Q: An exposed β-strand offers backbone hydrogen bonds, but water satisfies those too. How can a binder compete at such a site, where greasy and charged side chains sit close together? The target is a leucine-rich repeat protein from Segatella copri, possibly a single domain of it, and the design is an 80-residue minibinder.

Target: LMTASSAMAQEAKFEVISGLRYLLDTGAKTATLMPKTDSKYSGDIIIPEKVKGNDGVEYVVTSLSDGCFGSCSALTSITIPSSVTSLDFDCFKDCSGLETIYFKGKVPK

Starting binder: QNEPNEFVELIIDEDGTIFIKVNPKAFTDDDLSALGPFLKELIKAIQSAYDDDDDDEEVFGKLAPIIRRFGRKLYKRRRQ

Predicted complex (target, then binder):
């Protein structure tokens, strides 16, 4: 006896939260940072450990998609939180303006 | 001591948060093909340090051999 509510536990769910585009996995409560659809990431970006979806649920950011920052020539710095365990160097392909990558450790308090 | 042009720097801020700062512009054209494998190896060492709840000396010990393999030195700096 399956209801329509089980449909919430399955498919890719895209949201833009604070200017960053995520693919949310509603079952695992995780988020993957995705390339933007109409523009490129730019400037100084701090990826948060967690994001709140429009459903009010908190998702842990665990991965950067392949090509996430591809050709982001105006991206100057990025801070990657300790929750991200999956990333490929190709996510920074052609980031000619990138000056700094920070890997941020766990915040003690 | 003065700030060198660091390839990677280990920074311990006042609240104890450890940052690993990587400067991609310090890579030469000959080094760019190695940047991906380097970052992958660095991330593995960082995750190991987080899993083990390592202090700054233990983090340094895990990262320094990786940095040395790329012909560089790892520098450590504490913020006041």
């Amino acid at each position: 006896l399956m209801t329509a509510s089980s449909a919430m536990a399955q498919e890719a769910k895209f949201e833009v939260i604070s200017g960053l585009r995520y693919l949310l996995d509603t079952g695992a409560k995780t988020a993957t940072l995705m390339p933007k659809t109409d523009s490129k990431y730019s400037g100084d970006i701090i990826i948060p450990e967690k994001v709140k979806g429009n459903d009010g649920v908190e998702y842990v950011v665990t991965s950067l998609s392949d090509g996430c920052f591809g050709s982001c020539s105006a991206l100057t710095s990025i801070t990657i939180p300790s929750s991200v365990t999956s990333l490929d160097f190709d996510c920074f392909k052609d980031c000619s303006g990138l000056e700094t990558i920070y890997f941020k450790g766990k915040v003690p308090k | 001591q003065n700030e060198p042009n660091e390839f990677v720097e280990l920074i311990i801020d006042e609240d104890g948060t450890i940052f690993i700062k990587v400067n991609p512009k310090a890579f030469t054209d000959d080094d760019l093909s190695a940047l991906g494998p380097f970052l992958k190896e660095l991330i593995k060492a960082i995750q190991s340090a987080y899993d083990d709840d390592d202090d700054d000396e233990e983090v340094f010990g895990k990262l320094a051999p990786i940095i040395r393999r790329f012909g560089r030195k790892l520098y450590k700096r504490r913020r006041q």

A: Every structure and outcome here is computed, with nothing measured. The binder's second strand pairs with the target backbone at Ile101, Phe103 and Gly105, while its first helix covers target Leu87, Phe89 and Phe103. Each trial edits the parent sequence, meaning the best binder so far, and is compared with it. Residues mentioned with numbers of 79 or above belong to the target, and the rest to the binder.

Q: Val22 pairs with target Ile101 and touches Phe103, Leu42 grazes Phe103, and Gln47 grazes Val84 and Thr85. What does Val22→His + Leu42→His + Gln47→Lys do?

A: It ranks far lower, and no reliable complex emerges. Polar histidines may suit the surroundings of Phe103 poorly, but no edit is isolated.

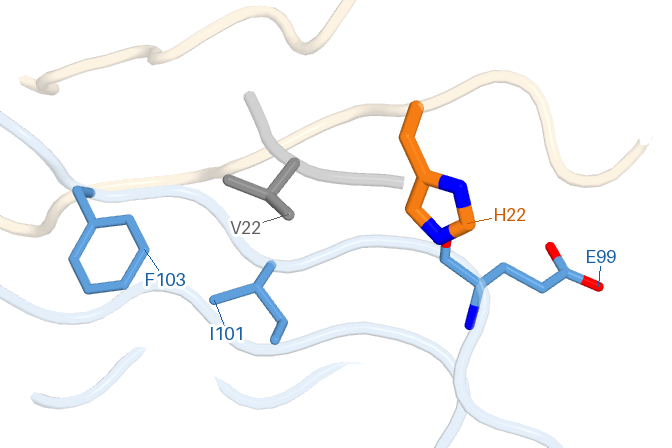
Val22→His overlaid on the parent pose, with the old side chain gray, the new one orange, and target Glu99, Ile101 and Phe103 blue. Here and below, any dashes link polar atoms that lie close in one sampled model; the text counts only contacts that most of the models share.

Q: And Thr17→Tyr + Ile20→His + Lys21→Ser? Thr17 touches target Lys104, Ile20 pairs with Phe103, and Lys21 lies against Thr100 and Tyr102.

A: The predicted loss is large. The binder has no dependable placement, perhaps because three changes in shape disturb the pairing strand.

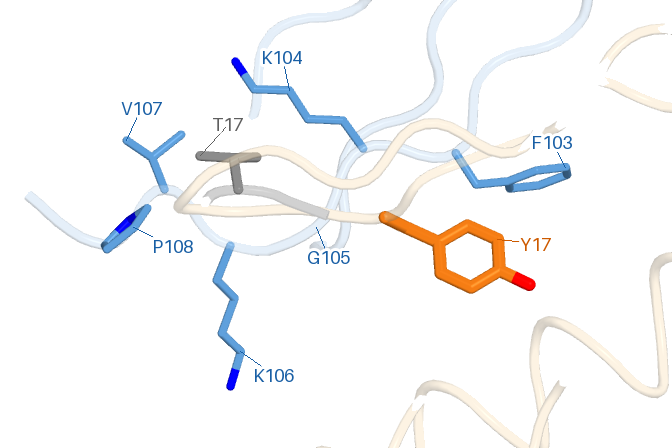
Thr17→Tyr overlaid on the parent pose, beside target Phe103 through Pro108.

Q: Gly16 skims target Pro108, Lys25 hydrogen-bonds to the Ser96 backbone, and Tyr50 to those of Lys104 and Gly105. What about Gly16→Ala + Lys25→Glu + Tyr50→Ala?

A: This is expected to hurt greatly, and the binding mode becomes uncertain. Removing hydrogen-bond donors at both ends of the site may be responsible.

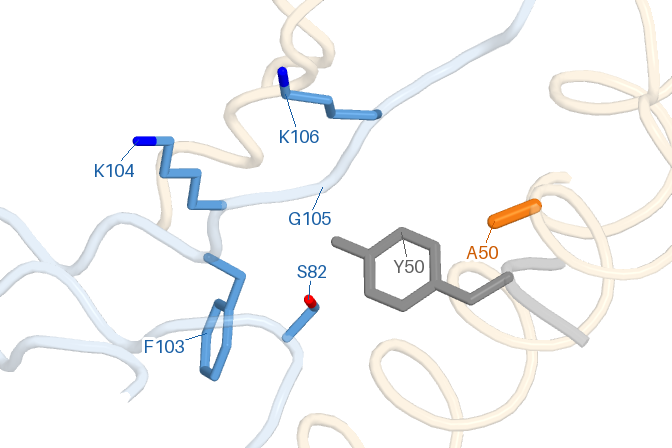
Tyr50→Ala near target Ser82, Lys104 and Gly105.

Q: How does Gln47→Ile fare, where the helix just reaches target Val84 and Thr85?

A: The modelled interface improves, and the edit joins the parent sequence. Ile47 rests against Thr85, whose methyl group plausibly suits a branched hydrocarbon better than a flexible amide.

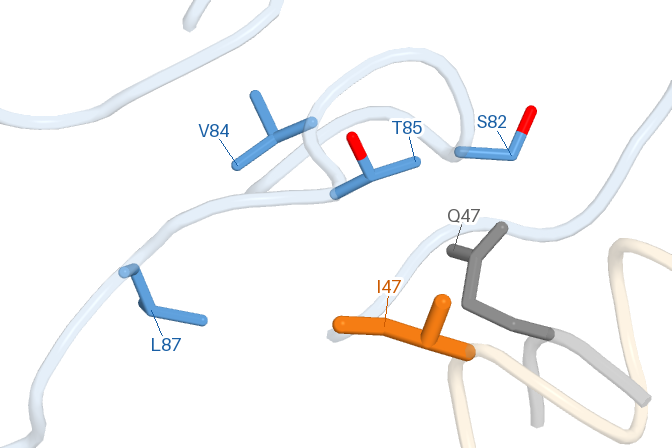
Gln47→Ile near target Val84, Thr85 and Leu87.

Q: On the strand, Phe19 lies against target Tyr102 and Lys104. What follows from Phe19→Ile?

A: A large predicted loss. Ile19 keeps only Tyr102, and the binder slides so that Ile18 replaces Ile20 as the backbone partner of Phe103. The ring may help hold the strands in register.

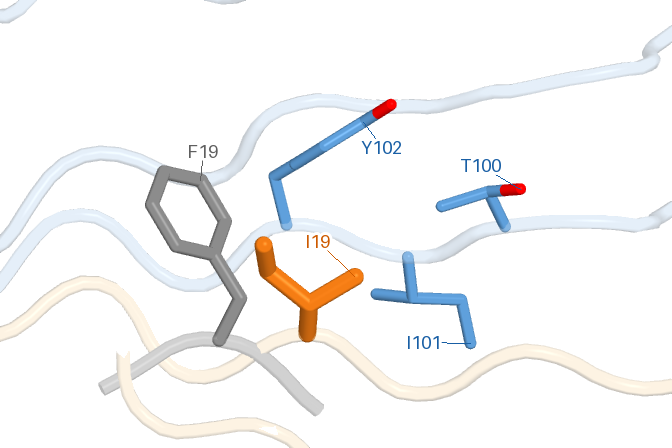
Phe19→Ile near target Thr100 and Tyr102, with the old binder overlaid on the new pose.

Q: Gly36, in the helix, has no lasting target contact. What happens with Gly36→Glu?

A: The modelled interface deteriorates sharply. Glu36 sits near target Asp88, suggesting repulsion between carboxylates, and Tyr50 trades its contacts with Phe103 for packing against Lys106.

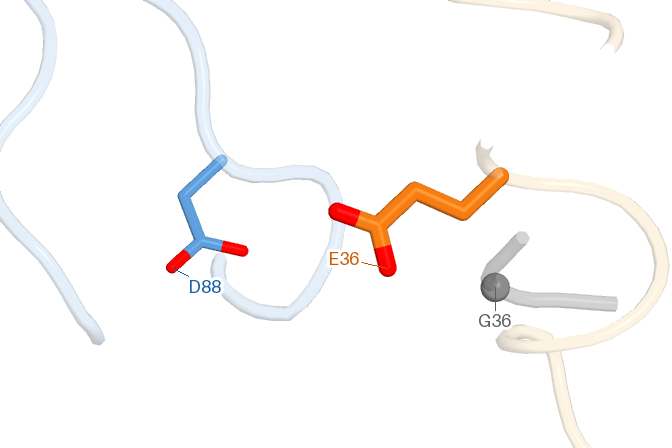
Gly36→Glu near target Asp88.

Q: Along the helix, Ile43 touches target Leu87 and Phe103, Ile46 touches Phe103, and Ile47 touches Thr85. How about Ile43→Leu + Ile46→Val + Ile47→Glu?

A: That is far inferior by the score. Leu43 exchanges Leu87 for Thr85, Val46 loses steady contact, and Glu47 stays on Thr85. Together they probably thin the hydrophobic face of the helix.

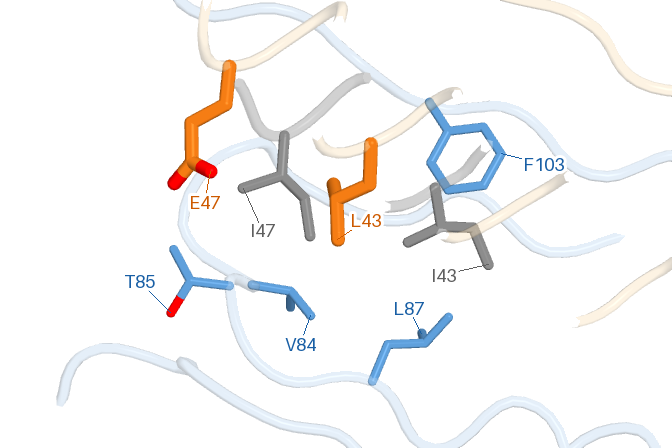
Ile43→Leu + Ile47→Glu near target Thr85, Leu87 and Phe103.

Q: Does Asp29→Asn matter, at a helix position with no persistent target contact?

A: It ranks much lower. Asn29 brushes target Asp94, the binder shifts, and Pro37 meets Phe89 in place of Leu39. The faint new contact does not explain so large an effect.

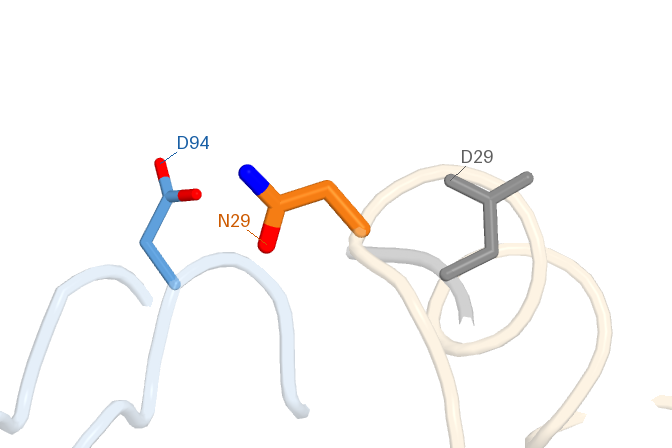
Asp29→Asn near target Asp94, with the old binder overlaid on the new pose.

Q: What if Phe19→Leu replaces the ring lying against target Tyr102 and Lys104?

A: The predicted loss is large. Leu19 touches only Tyr102, the binder moves, and Tyr50 stops packing against Ser82 and Phe103. As with isoleucine, hydrophobicity alone seems unable to replace the ring's reach and flatness.

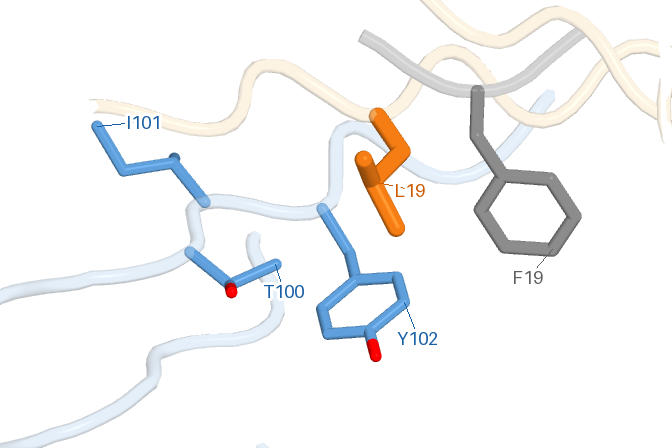
Phe19→Leu near target Thr100 and Tyr102, with the old binder overlaid on the new pose.

Q: Loop residue Asn2 has no steady partner, while Ile18 and Ile20 pair with target Gly105 and Phe103. What comes of Asn2→Pro + Ile18→Val + Ile20→Val?

A: The modelled interface deteriorates greatly. Both valines keep their backbone bonds, but Leu39 moves from Phe89 to Leu87 and Phe103, and Ile46 loses Phe103. Smaller strand residues might reseat the helix, though the edits cannot be separated.

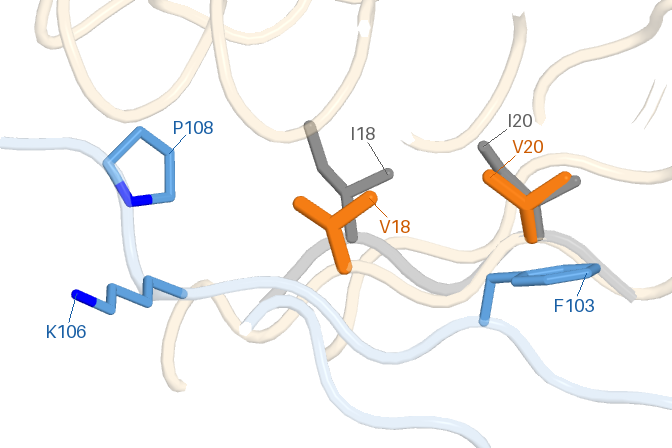
Ile18→Val + Ile20→Val near target Phe103, Lys106 and Pro108.

Q: And Val22→Met alone, where valine pairs with target Ile101 and touches Phe103?

A: It is expected to hurt badly. Met22 only skims Glu99 and Ile101, and the displaced strand loses its backbone bonds to Ile101 and Phe103. A compact side chain probably fits best, consistent with the histidine trial.

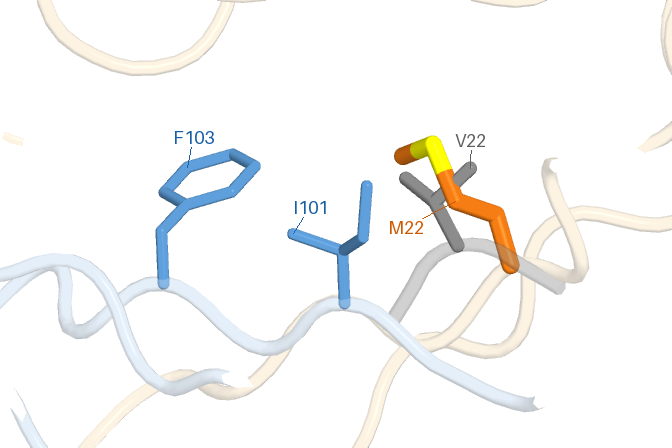
Val22→Met near target Ile101 and Phe103.

Q: Asn23 grazes target Glu99, and Leu39 touches Phe89. In the parent sequence, Tyr50 nestles against Ser82 and Phe103 through Gly105, hydrogen-bonding with Phe103 and Lys106. What about Asn23→His + Leu39→Met + Tyr50→Phe?

A: The variant ranks far lower. His23 grazes Glu99 and Thr100, Met39 keeps Phe89, and Lys40 gains a salt bridge to Asp90. Phe50 retains most of the packing but loses Ser82 and the hydrogen bonds, so the missing hydroxyl is one possible cause.

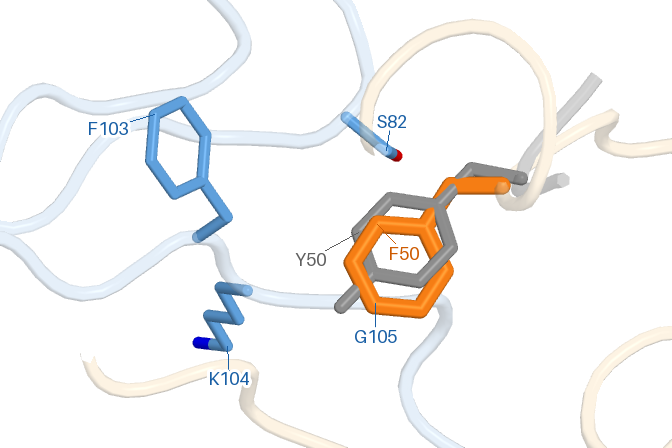
Tyr50→Phe near target Ser82 and Phe103 through Gly105.

Q: What does Leu39→Ala do, at the helix's contact with target Phe89?

A: It brings a large predicted loss. The binder shifts, Ala39 meets Phe103 instead, and Tyr50 loses Ser82 and Phe103. Leucine's reach may help position the whole helix.

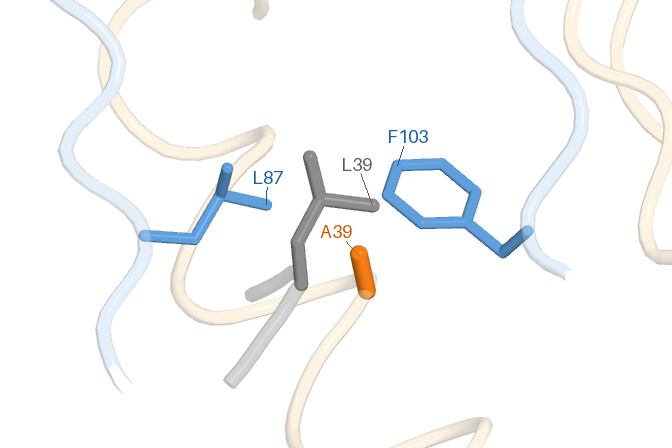
Leu39→Ala near target Leu87 and Phe103, with the old binder overlaid on the new pose.

Q: How about Ile20→Val + Lys25→Gly + Leu39→Ala? Ile20 pairs with target Phe103, Lys25 meets Ser96 and Gly97, and Leu39 touches Phe89.

A: By the score it is much inferior. Val20 and Ala39 both lean on Phe103, but Gly25 has no steady partner, and the shifted helix loses the contacts of Ile43 with Leu87 and Ile47 with Thr85. Leu39→Ala, costly alone, could be enough to explain this.

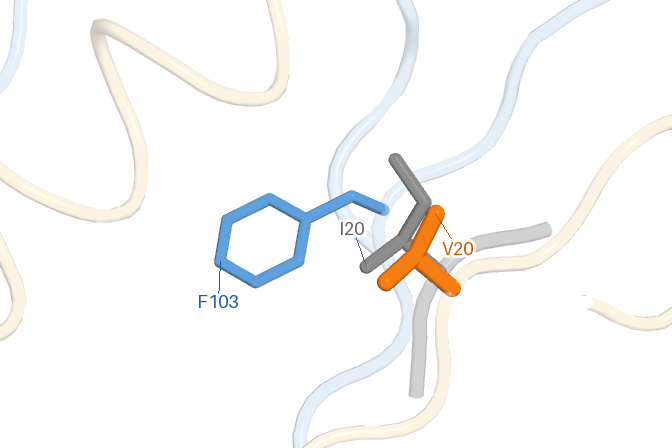
Ile20→Val near target Phe103.

Q: In the helix, Leu32 lacks steady target contact, Ile46 touches Phe103, and Tyr50 bonds to that residue's backbone. What happens with Leu32→Lys + Ile46→Gln + Tyr50→Asn?

A: It ranks lower. Lys32 finds no partner and Asn50 hardly reaches Lys106, but Gln46 touches Ser82 and bonds to the Lys104 backbone. That may partly replace tyrosine's role, making this predicted loss milder than the earlier ones.

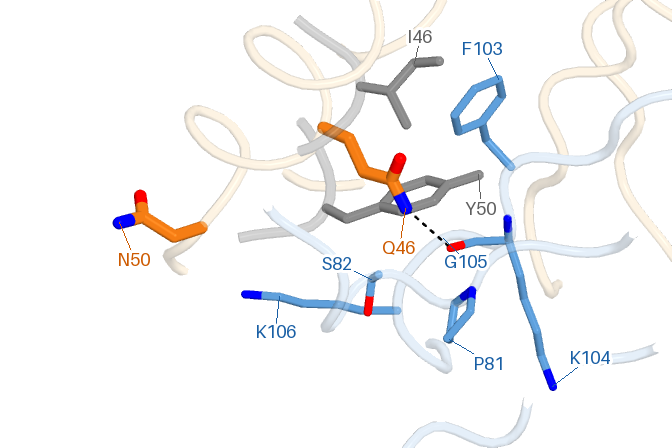
Ile46→Gln + Tyr50→Asn near target Ser82, Lys104 and Lys106, with the old binder overlaid on the new pose.

Q: Lys21 lies across target Thr100 and Tyr102. How does Lys21→Arg compare?

A: It is far inferior by the score. Arg21 keeps both neighbours, while Pro24 loses target Ile101. The contacts leave the size of the drop unexplained.

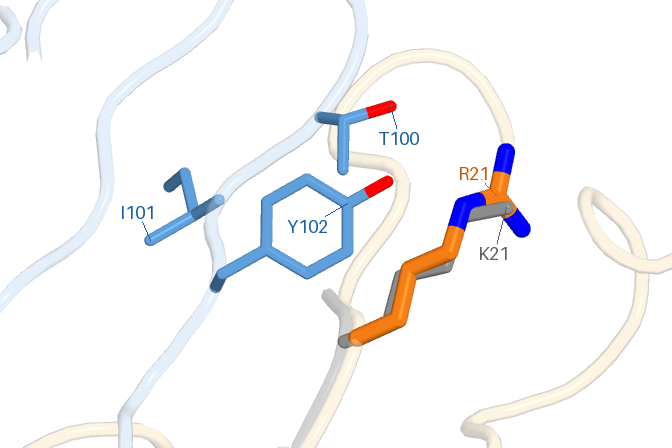
Lys21→Arg near target Thr100, Ile101 and Tyr102.

Q: And Asp15→Glu + Phe19→Val + Lys21→Trp? Asp15 brushes target Val107 and Pro108, and the other two share Tyr102.

A: The predicted loss is severe, with no trustworthy placement. Losing the Phe19 ring probably contributes, given the single edits there, and tryptophan may add crowding.

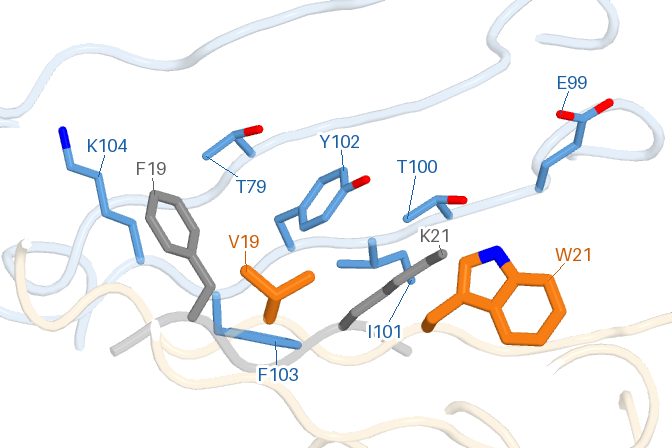
Phe19→Val + Lys21→Trp overlaid on the parent pose, near target Thr100, Tyr102 and Lys104.

Q: Phe19 spans target Tyr102 and Lys104, Lys40 forms a salt bridge with Asp88, and Tyr50 bonds to Phe103. What follows from Phe19→Glu + Lys40→Glu + Tyr50→Leu?

A: The modelled interface deteriorates sharply. Glu19 meets Thr100 and Tyr102, and Leu50 meets Gly105 and Lys106. Glu40 bonds to the Asp90 and Cys91 backbones but sits near the negative charge of Asp90. The strand slips register as it does with Phe19→Ile, suggesting a shared cause.

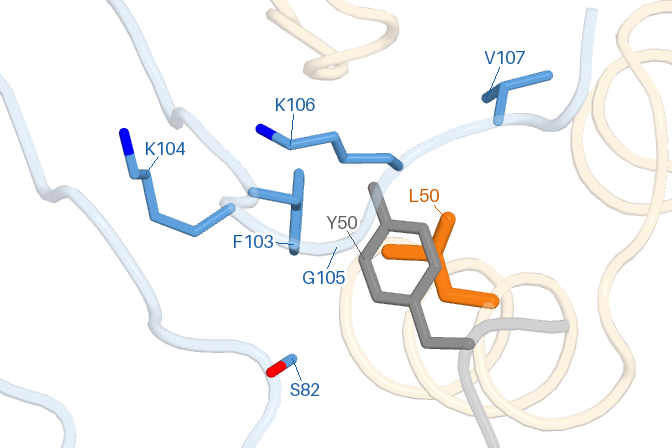
Tyr50→Leu near target Ser82 and Phe103 through Val107.

Q: Ile20 pairs with target Phe103, loop residue Pro24 touches Leu98 and Ile101, and Leu32 has no steady target partner. What about Ile20→Val + Pro24→Leu + Leu32→Asn?

A: This is a predicted gain, and all three edits enter the parent sequence. Val20 keeps its pairing and Asn32 stays clear of the target. Leu24 retains proline's neighbours and adds packing and a backbone hydrogen bond with Glu99. Unlike proline, leucine has a backbone NH, which may extend the pairing, although this trial does not isolate it.

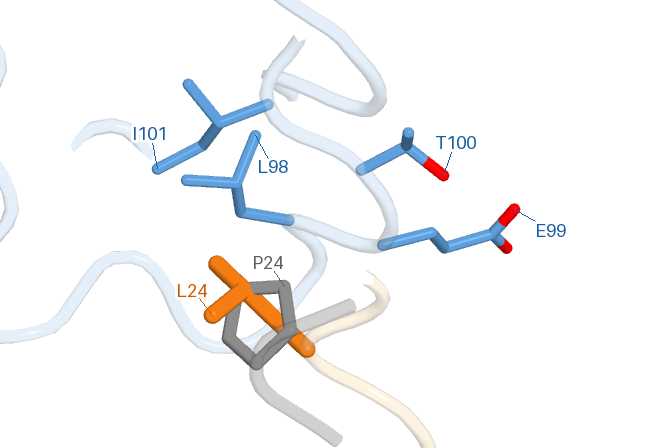
Pro24→Leu near target Leu98, Glu99 and Ile101.

Q: Which design is best overall?

A: The one carrying Ile20→Val + Pro24→Leu + Leu32→Asn + Gln47→Ile. It ranks far higher than the start, and its interface is predicted with confidence.

Final binder: QNEPNEFVELIIDEDGTIFVKVNLKAFTDDDNSALGPFLKELIKAIISAYDDDDDDEEVFGKLAPIIRRFGRKLYKRRRQ

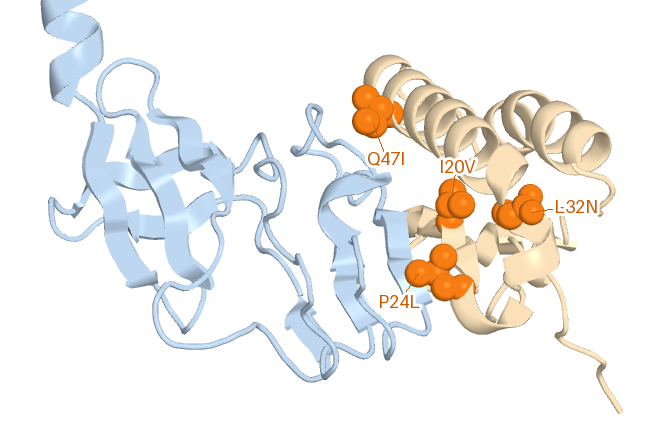
The final complex, with the target pale blue, the binder pale orange and side chains that differ from the start as orange spheres.

Q: So what does this target want from a binder?

A: The predictions favor backbone pairing from binder positions 18, 20, 22 and 24 to target Gly105, Phe103, Ile101 and Glu99. Along that stretch they prefer phenylalanine's ring at 19, lysine at 21 and compact valine at 22, with leucine at 24 in the best combination.

On the helix they favor substantial hydrophobic side chains, with Leu39, Ile43, Ile46 and Ile47 covering target Phe89, Leu87, Phe103 and Thr85. Tyr50 supplies both packing and hydrogen bonding, and Asp53 adds a salt bridge to target Lys106.

They disfavor aliphatic replacements at 19, bulk at 22, truncation at 39 and negative charge near target Asp88 and Asp90. Even Lys21→Arg and Asp29→Asn are expected to hurt greatly, so a similar side chain is not necessarily a safe substitute.